Biochemist: The target is a bacterial acyl carrier protein: MILTKAELFSKVTEVLVDHFELEQSLIKPEARLLEDLDLDSIDGIELILKLEEQYGEKISAENLKAARTVQDVVNALDNLVLTGDEQNGDSGSTQEK

The starting binder is a nanobody: DVQLVESGGGLVQPGGSLRLSCAASGFTFSLHLMSWFRQAPGKEREFIGAILTSSGRTYYADSEKGRFTISRDNSKNTLYLQMNSLRPEDTAVYYCAADDEGGIFSFLNPDYWGQGTLVTVSS

A model of the two together, with the target as the first chain:
């Protein structure tokens, strides 16, 4: 299924509201995950696992390790969803870290 | 220079308990996500769990729930893994890990690893 960035934002917001009990009004593209939303690294683990559950695909560490805002998470997911079928032949990358 | 040094491994009988330590230096310990991993012979490295050293909040992999406890002592810059009800399948080299930078997704690819400490569970 191909989702727009707006649809991805809504899905991420749904997880933040339902799982993390955040106020929807706090969740903006520019909201910082740690500083504005009070999510810590344990929340980061849970957020990734919840998102992988929804998409059925492992989320790359490279795409998300630098993410600071809600929009950064959406952009990382958009890259996977939009290019999932077109994911190129770099599948030989090491993954054991 | 970041250094992580695990200790406390050894031979233990099934049903026994063991406490591992990870001494850390070269970074601000109280502001990091610290993790435990293990690697059994012939298997891929496996995530055990993590602790946020500032708050003490933890996450455990499902298979390890209830038997292992992660803790830390910020005054000693030391991470601990308490293992109870040990089984032969827990035999592995146990590693602690940390990363260089503290984003909320830092657990995905830890930058620093200890040398490992061997735990053997055998009757």
């Amino acid at each position: 299924m191909i989702l727009t960035k707006a649809e991805l934002f809504s899905k991420v917001t749904e997880v933040l509201v339902d799982h993390f009990e955040l106020e929807q009004s706090l969740i903006k593209p520019e909201a910082r995950l740690l500083e504005d939303l009070d999510l810590d690294s344990i929340d980061g683990i849970e957020l990734i696992l919840k998102l992988e559950e929804q998409y059925g695909e492992k989320i790359s560490a490279e795409n998300l390790k630098a993410a600071r805002t809600v929009q950064d998470v959406v952009n990382a997911l958009d890259n996977l969803v939009l290019t999932g079928d077109e994911q190129n032949g770099d599948s030989g990358s090491t993954q054991e870290k | 220079d970041v250094q992580l040094v695990e200790s406390g491994g050894g031979l233990v009988q099934p049903g026994g308990s063991l406490r591992l330590s990870c001494a850390a230096s070269g970074f601000t310990f109280s502001l990091h996500l610290m993790s435990w991993f293990r690697q059994a012979p012939g298997k891929e490295r496996e995530f055990i769990g993590a602790i946020l050293t500032s708050s003490g909040r933890t996450y455990y992999a499902d298979s390890e729930k209830g038997r292992f406890t992660i803790s830390r002592d910020n005054s000693k810059n030391t991470l601990y893994l308490q293992m109870n009800s040990l089984r032969p399948e827990d035999t592995a080299v146990y590693y602690c890990a940390a990363d260089d930078e503290g984003g909320i997704f830092s657990f995905l690819n830890p930058d620093y690893w200890g040398q490992g400490t061997l735990v053997t569970v055998s009757s």

Where do they meet?

Structural biologist: Numbering sequentially along each chain, the site centers on the target's helix from S41 to L49. The binder's CDR3 sets F105 among target L33, G44, L47, I48, L64, A67 and V73. From CDR2, Y59 lies along the helix and R57 pairs with target D40 and D43. All structures and outcomes here are model predictions, so experiments might disagree.

Biochemist: Say we put L33→I and I104→V into the binder. Gain, loss, or no real change?

Structural biologist: No real change is predicted. Binder residue 33, in CDR1, touches target S41 either way. The shorter V104 gives up target L39, D40 and G44 but finds L34, while nearby CDR3 residues add contacts that may compensate. The starting design remains our reference, the best so far.

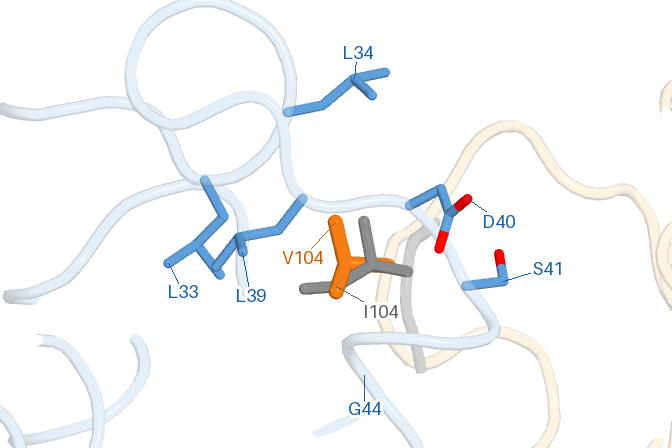
I104→V near target L33, L34, L39 and D40, with the old side chain gray, the new one orange and target residues blue. Each close-up shows one of several predicted models, with close polar atoms joined by dashes; a bond that most other predictions lack is treated as absent in the text.

Biochemist: Do Y59→S, G103→D and F105→L disrupt association?

Structural biologist: No, predicted association improves, and this becomes the reference. Binder S59 loses target L49 but hydrogen-bonds to E46, and D103 in CDR3 forms a salt bridge with target R68. L105 no longer reaches target L47, A67 or V73. The polar gains may outweigh the lost packing, though no mutation is isolated.

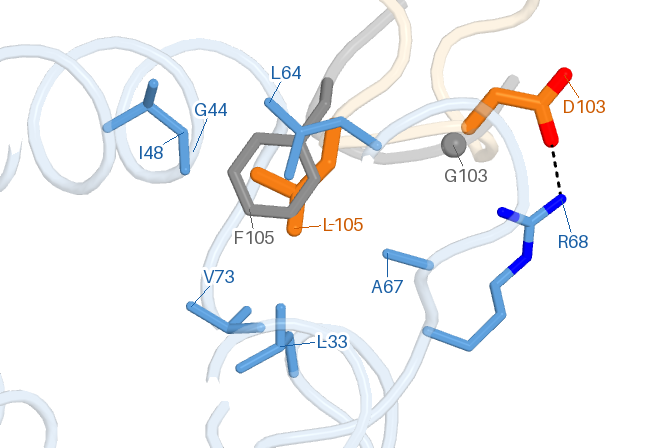
F105→L and G103→D with target L33, I48, L64 and R68.

Biochemist: I'm worried L52→D and D103→G might wreck binding. Should I be?

Structural biologist: Yes, binding is predicted to worsen, so neither is kept. In CDR2, a leucine resting against target D40 becomes a carboxylate that probably repels it. Glycine at binder 103 makes a backbone hydrogen bond to target S41 but forfeits the bridge to R68.

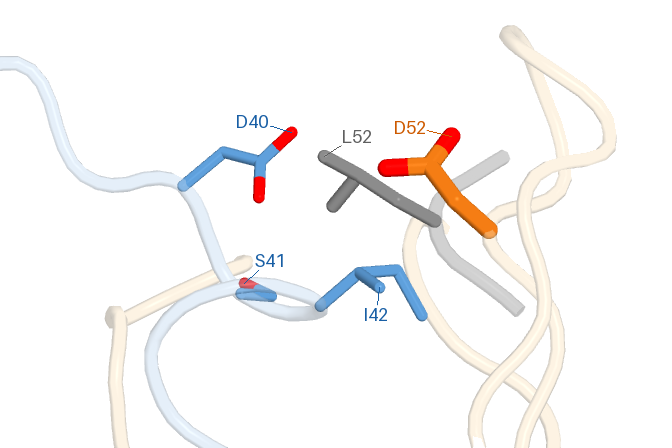
L52→D beside target D40, S41 and I42.

Biochemist: What are H32→Y, S59→Y and L105→F likely to do to binding?

Structural biologist: Diminish it, by prediction, so the reference holds. Binder F105 regains its wider contacts, but Y59 trades the hydrogen bond to target E46 for packing, and binder L33 loses target I45. CDR1 residue 32 has no lasting contact in either form. The contacts don't identify a culprit.

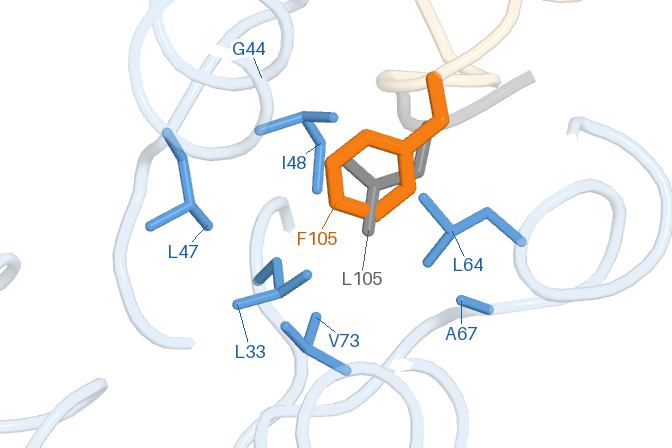
L105→F among target L47, I48, L64, A67 and V73.

Biochemist: Suppose we introduce L52→W and F107→L. Gain, loss, or neither?

Structural biologist: A large predicted loss, and both are dropped. The binder can no longer be placed reliably. Its L52 lay against target D40 and I42, and its F107 against target I45 and I48. Tryptophan may crowd the first spot, while leucine may underfill the second.

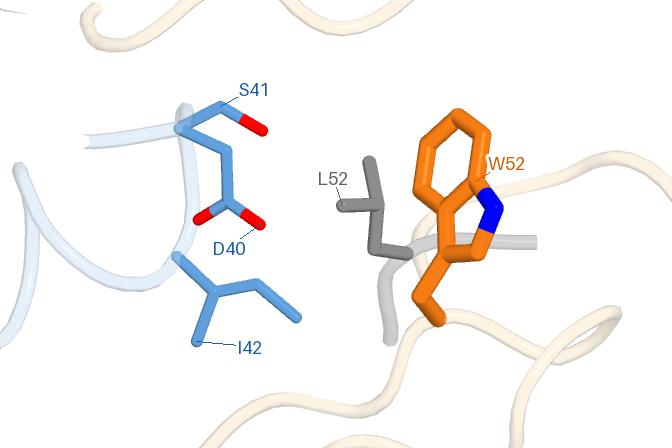
L52→W with target D40, S41 and I42.

Biochemist: Do D99→G and L105→F disrupt association?

Structural biologist: No, the model has them promoting it, and both enter the reference. The binder's F105 ring recovers target L47, A67 and V73, plausibly filling that hydrophobic pocket better than leucine. In CDR3, D99 only grazed target K65, and glycine makes no stable contact. Since L105→F also appeared in a losing step, its context may matter.

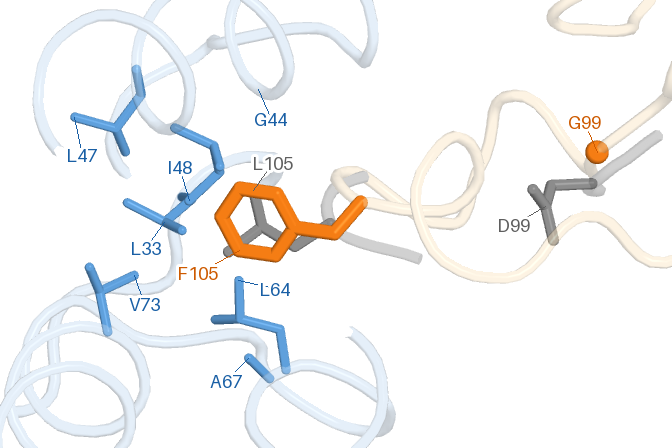
L105→F and D99→G with target L47, L64, A67 and V73.

Biochemist: Should I worry about L33→K, E101→R and L108→K in the binder?

Structural biologist: Yes, predicted binding is far worse, with no dependable arrangement of the complex, so the reference stays. Binder L33 covered target S41, I42 and I45, L108 covered target A61 and L64, and E101 just brushed target S41. Burying lysines on such largely nonpolar surfaces is probably costly, even on an acidic protein.

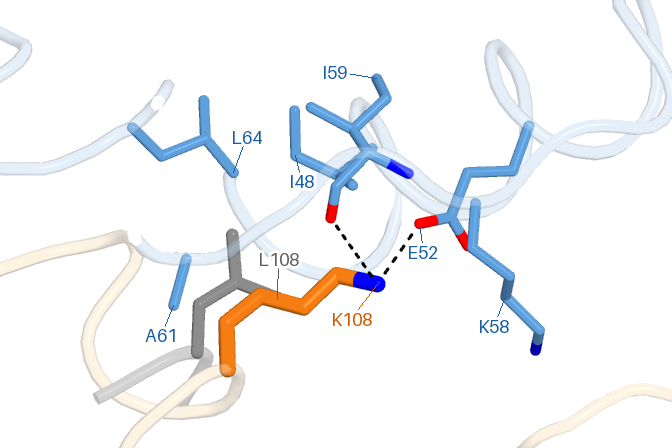
L108→K near target I48, A61 and L64.

Biochemist: What should I expect from I51→P and F105→S?

Structural biologist: Much weaker predicted binding, so neither carries forward. The model settles on no clear docking. Serine is too small and polar to replace the binder's F105 in the pocket. Binder I51 hardly contacted target I42, but proline could distort the backbone of CDR2. Either could be responsible.

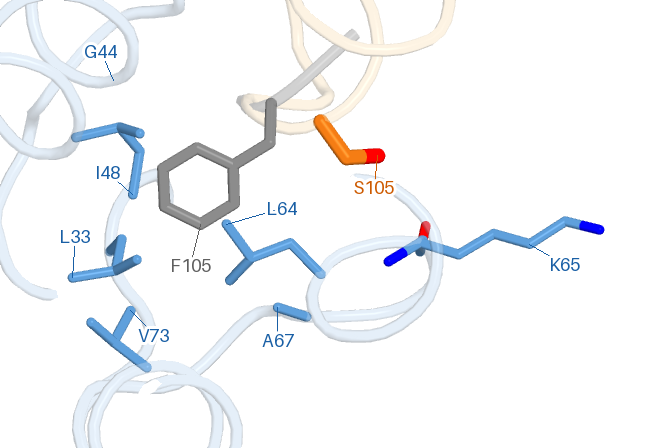
F105→S, laid onto the earlier design's pose, among target L33, I48, L64 and V73.

Biochemist: Say we make S59→Y and G99→N. Gain, loss, or no real change?

Structural biologist: A computed loss, leaving the reference unchanged. Binder Y59 reaches target L49 but gives up the hydrogen bond to E46, and I104 slips off target G44. N99, like the glycine, makes no steady contact, so any effect it has may come through loop shape.

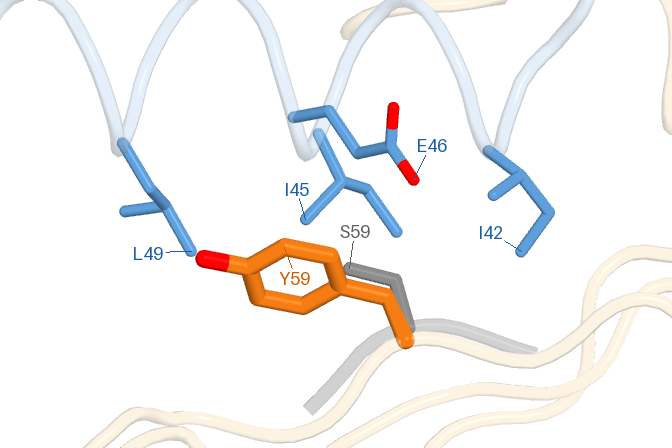
S59→Y against target I42, I45, E46 and L49.

Biochemist: Do L52→N, I104→L and F105→H disrupt association?

Structural biologist: Yes, severely in the prediction, and all are discarded. Binder H105 touches only target L64 and K65, suggesting that a polar ring suits the pocket poorly. L104 leaves target L33, L34 and G44 for I48, and N52 loses target D40.

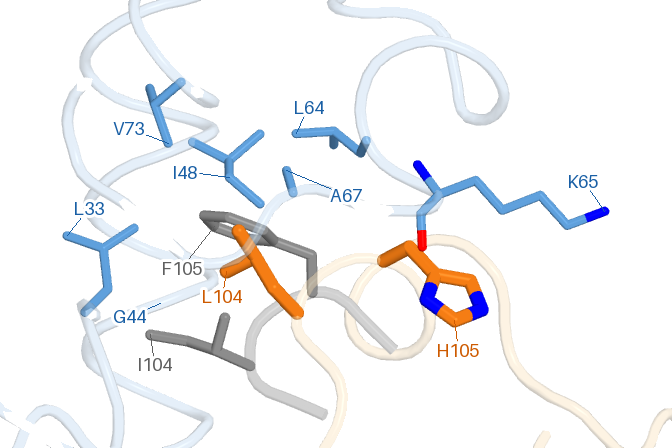
F105→H and I104→L with target L33, I48, L64 and K65.

Biochemist: I'm worried about S59→Y with N109→D. Should I be?

Structural biologist: No, predicted binding stays about level, and we keep the reference. Binder Y59 again swaps the hydrogen bond to target E46 for contact with L49. In CDR3, residue 109 only skims target K65 either way, and the new charge forms no salt bridge.

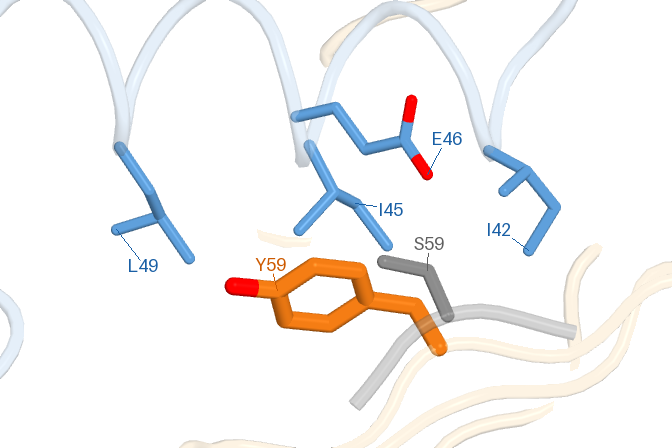
S59→Y beside target I42, I45, E46 and L49.

Biochemist: What are I51→V and R57→W likely to do?

Structural biologist: Weaken binding, the model says, so neither is retained. Binder W57 still lies against target I42 but loses arginine's salt bridges to D40 and D43. That seems the likelier cause, since binder residue 51 scarcely reaches the target in either form.

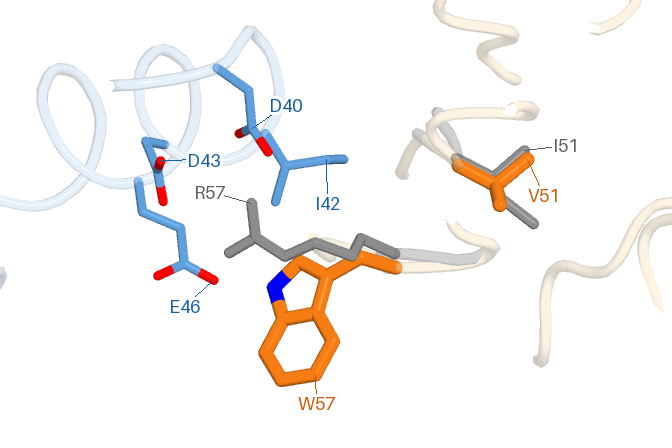
R57→W and I51→V with target D40, I42 and D43.

Biochemist: Suppose we combine S59→Y, E101→D and I104→V. Gain, loss, or neither?

Structural biologist: No real change in computed binding, so the reference stands. Binder V104 loses target G44 but holds L33 and L34, D101 remains peripheral, and Y59 makes its usual trade. Valine again appears tolerable at 104.

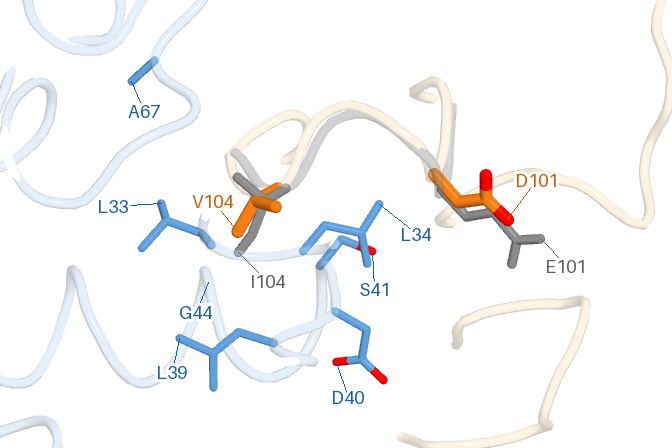
I104→V and E101→D near target L33, L34, S41 and G44.

Biochemist: Do S59→Y and S106→A disrupt association?

Structural biologist: No, they are predicted to promote it, making this the reference. Binder Y59 spans target I42, I45, E46 and L49, and N109 gains a hydrogen bond to the backbone of target A61. Residue 106 has no steady contact before or after. Earlier steps with S59→Y brought no gain, so alanine may help by shaping CDR3, but it is never tried alone.

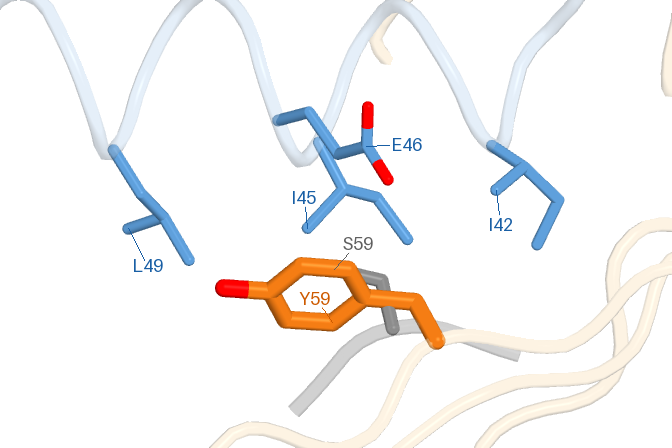
S59→Y alongside target I42, I45, E46 and L49.

Biochemist: Should I worry that H32→K and D103→G might wreck binding?

Structural biologist: Yes, binding is predicted to worsen greatly, and both are rejected. Binder residue 32 still has no lasting contact, and in this reference D103 only grazes target S41, as does glycine. The hydrogen bond from N109 to target A61 disappears, but the contacts don't explain so large a drop.

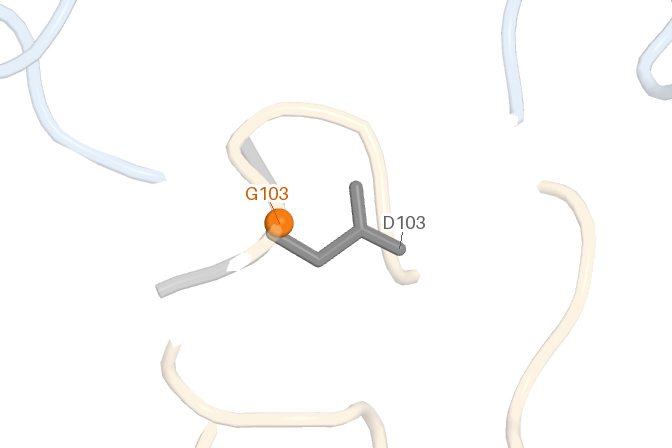
D103→G, with no target residue close enough to be drawn.

Biochemist: What are T58→L and F107→L likely to do to binding?

Structural biologist: They are expected to diminish it, so the reference remains. Binder L107 keeps target I45 but loses I48, and F105 loses target L47. Residue 58 in CDR2 stays at the fringe, near target I42. The smaller side chain at 107 may loosen the hydrophobic cluster.

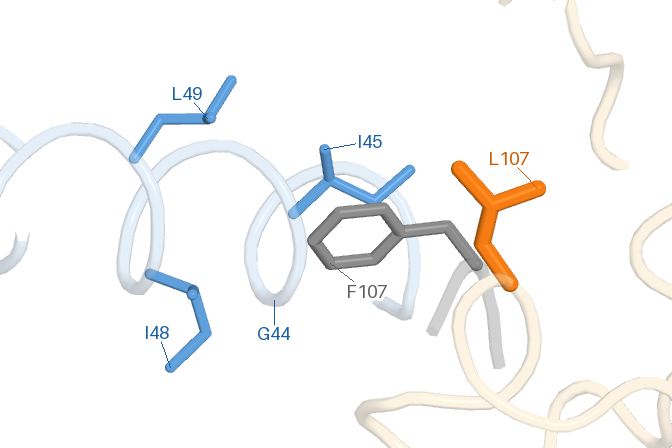
F107→L with target G44, I45, I48 and L49.

Biochemist: Which design is best overall?

Structural biologist: The one carrying D99→G, G103→D and S106→A, with Y59 and F105 back as they began: DVQLVESGGGLVQPGGSLRLSCAASGFTFSLHLMSWFRQAPGKEREFIGAILTSSGRTYYADSEKGRFTISRDNSKNTLYLQMNSLRPEDTAVYYCAAGDEGDIFAFLNPDYWGQGTLVTVSS

It is predicted to bind far better than the start, with a confidently modelled interface. All three differences lie in CDR3, outside the main contacts, so they may act through loop conformation.

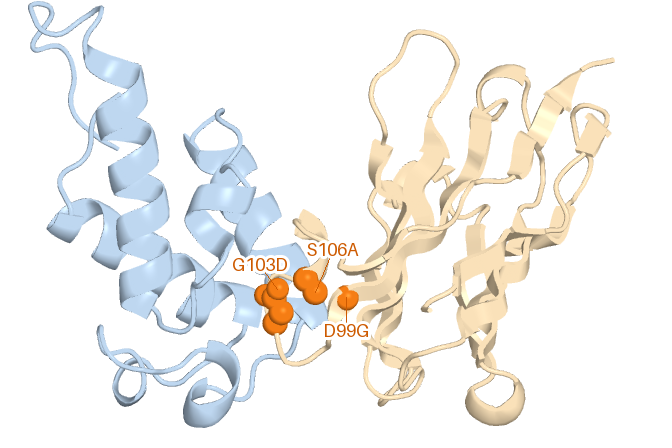
The final complex, with the target pale blue, the binder pale orange and side chains that differ from the start as orange spheres.

Biochemist: So what does this target want from a binder?

Structural biologist: The predictions favor a hydrophobic core with a well-placed positive charge at its edge. Binder F105 fills the pocket, though leucine can serve there. F107 covers target I45 and I48, with aliphatic side chains at binder 33, 52, 104 and 108 around them. R57 pairs with target D40 and D43. Binder 59 can offer tyrosine for packing or serine for a hydrogen bond, depending on context.

Since mutations always came in groups, the warnings are inferences. The predictions disfavor polar residues at binder 105, lysines on the hydrophobic patches, an acid or a bulky ring at 52, a smaller residue at 107, and the loss of R57 or D103.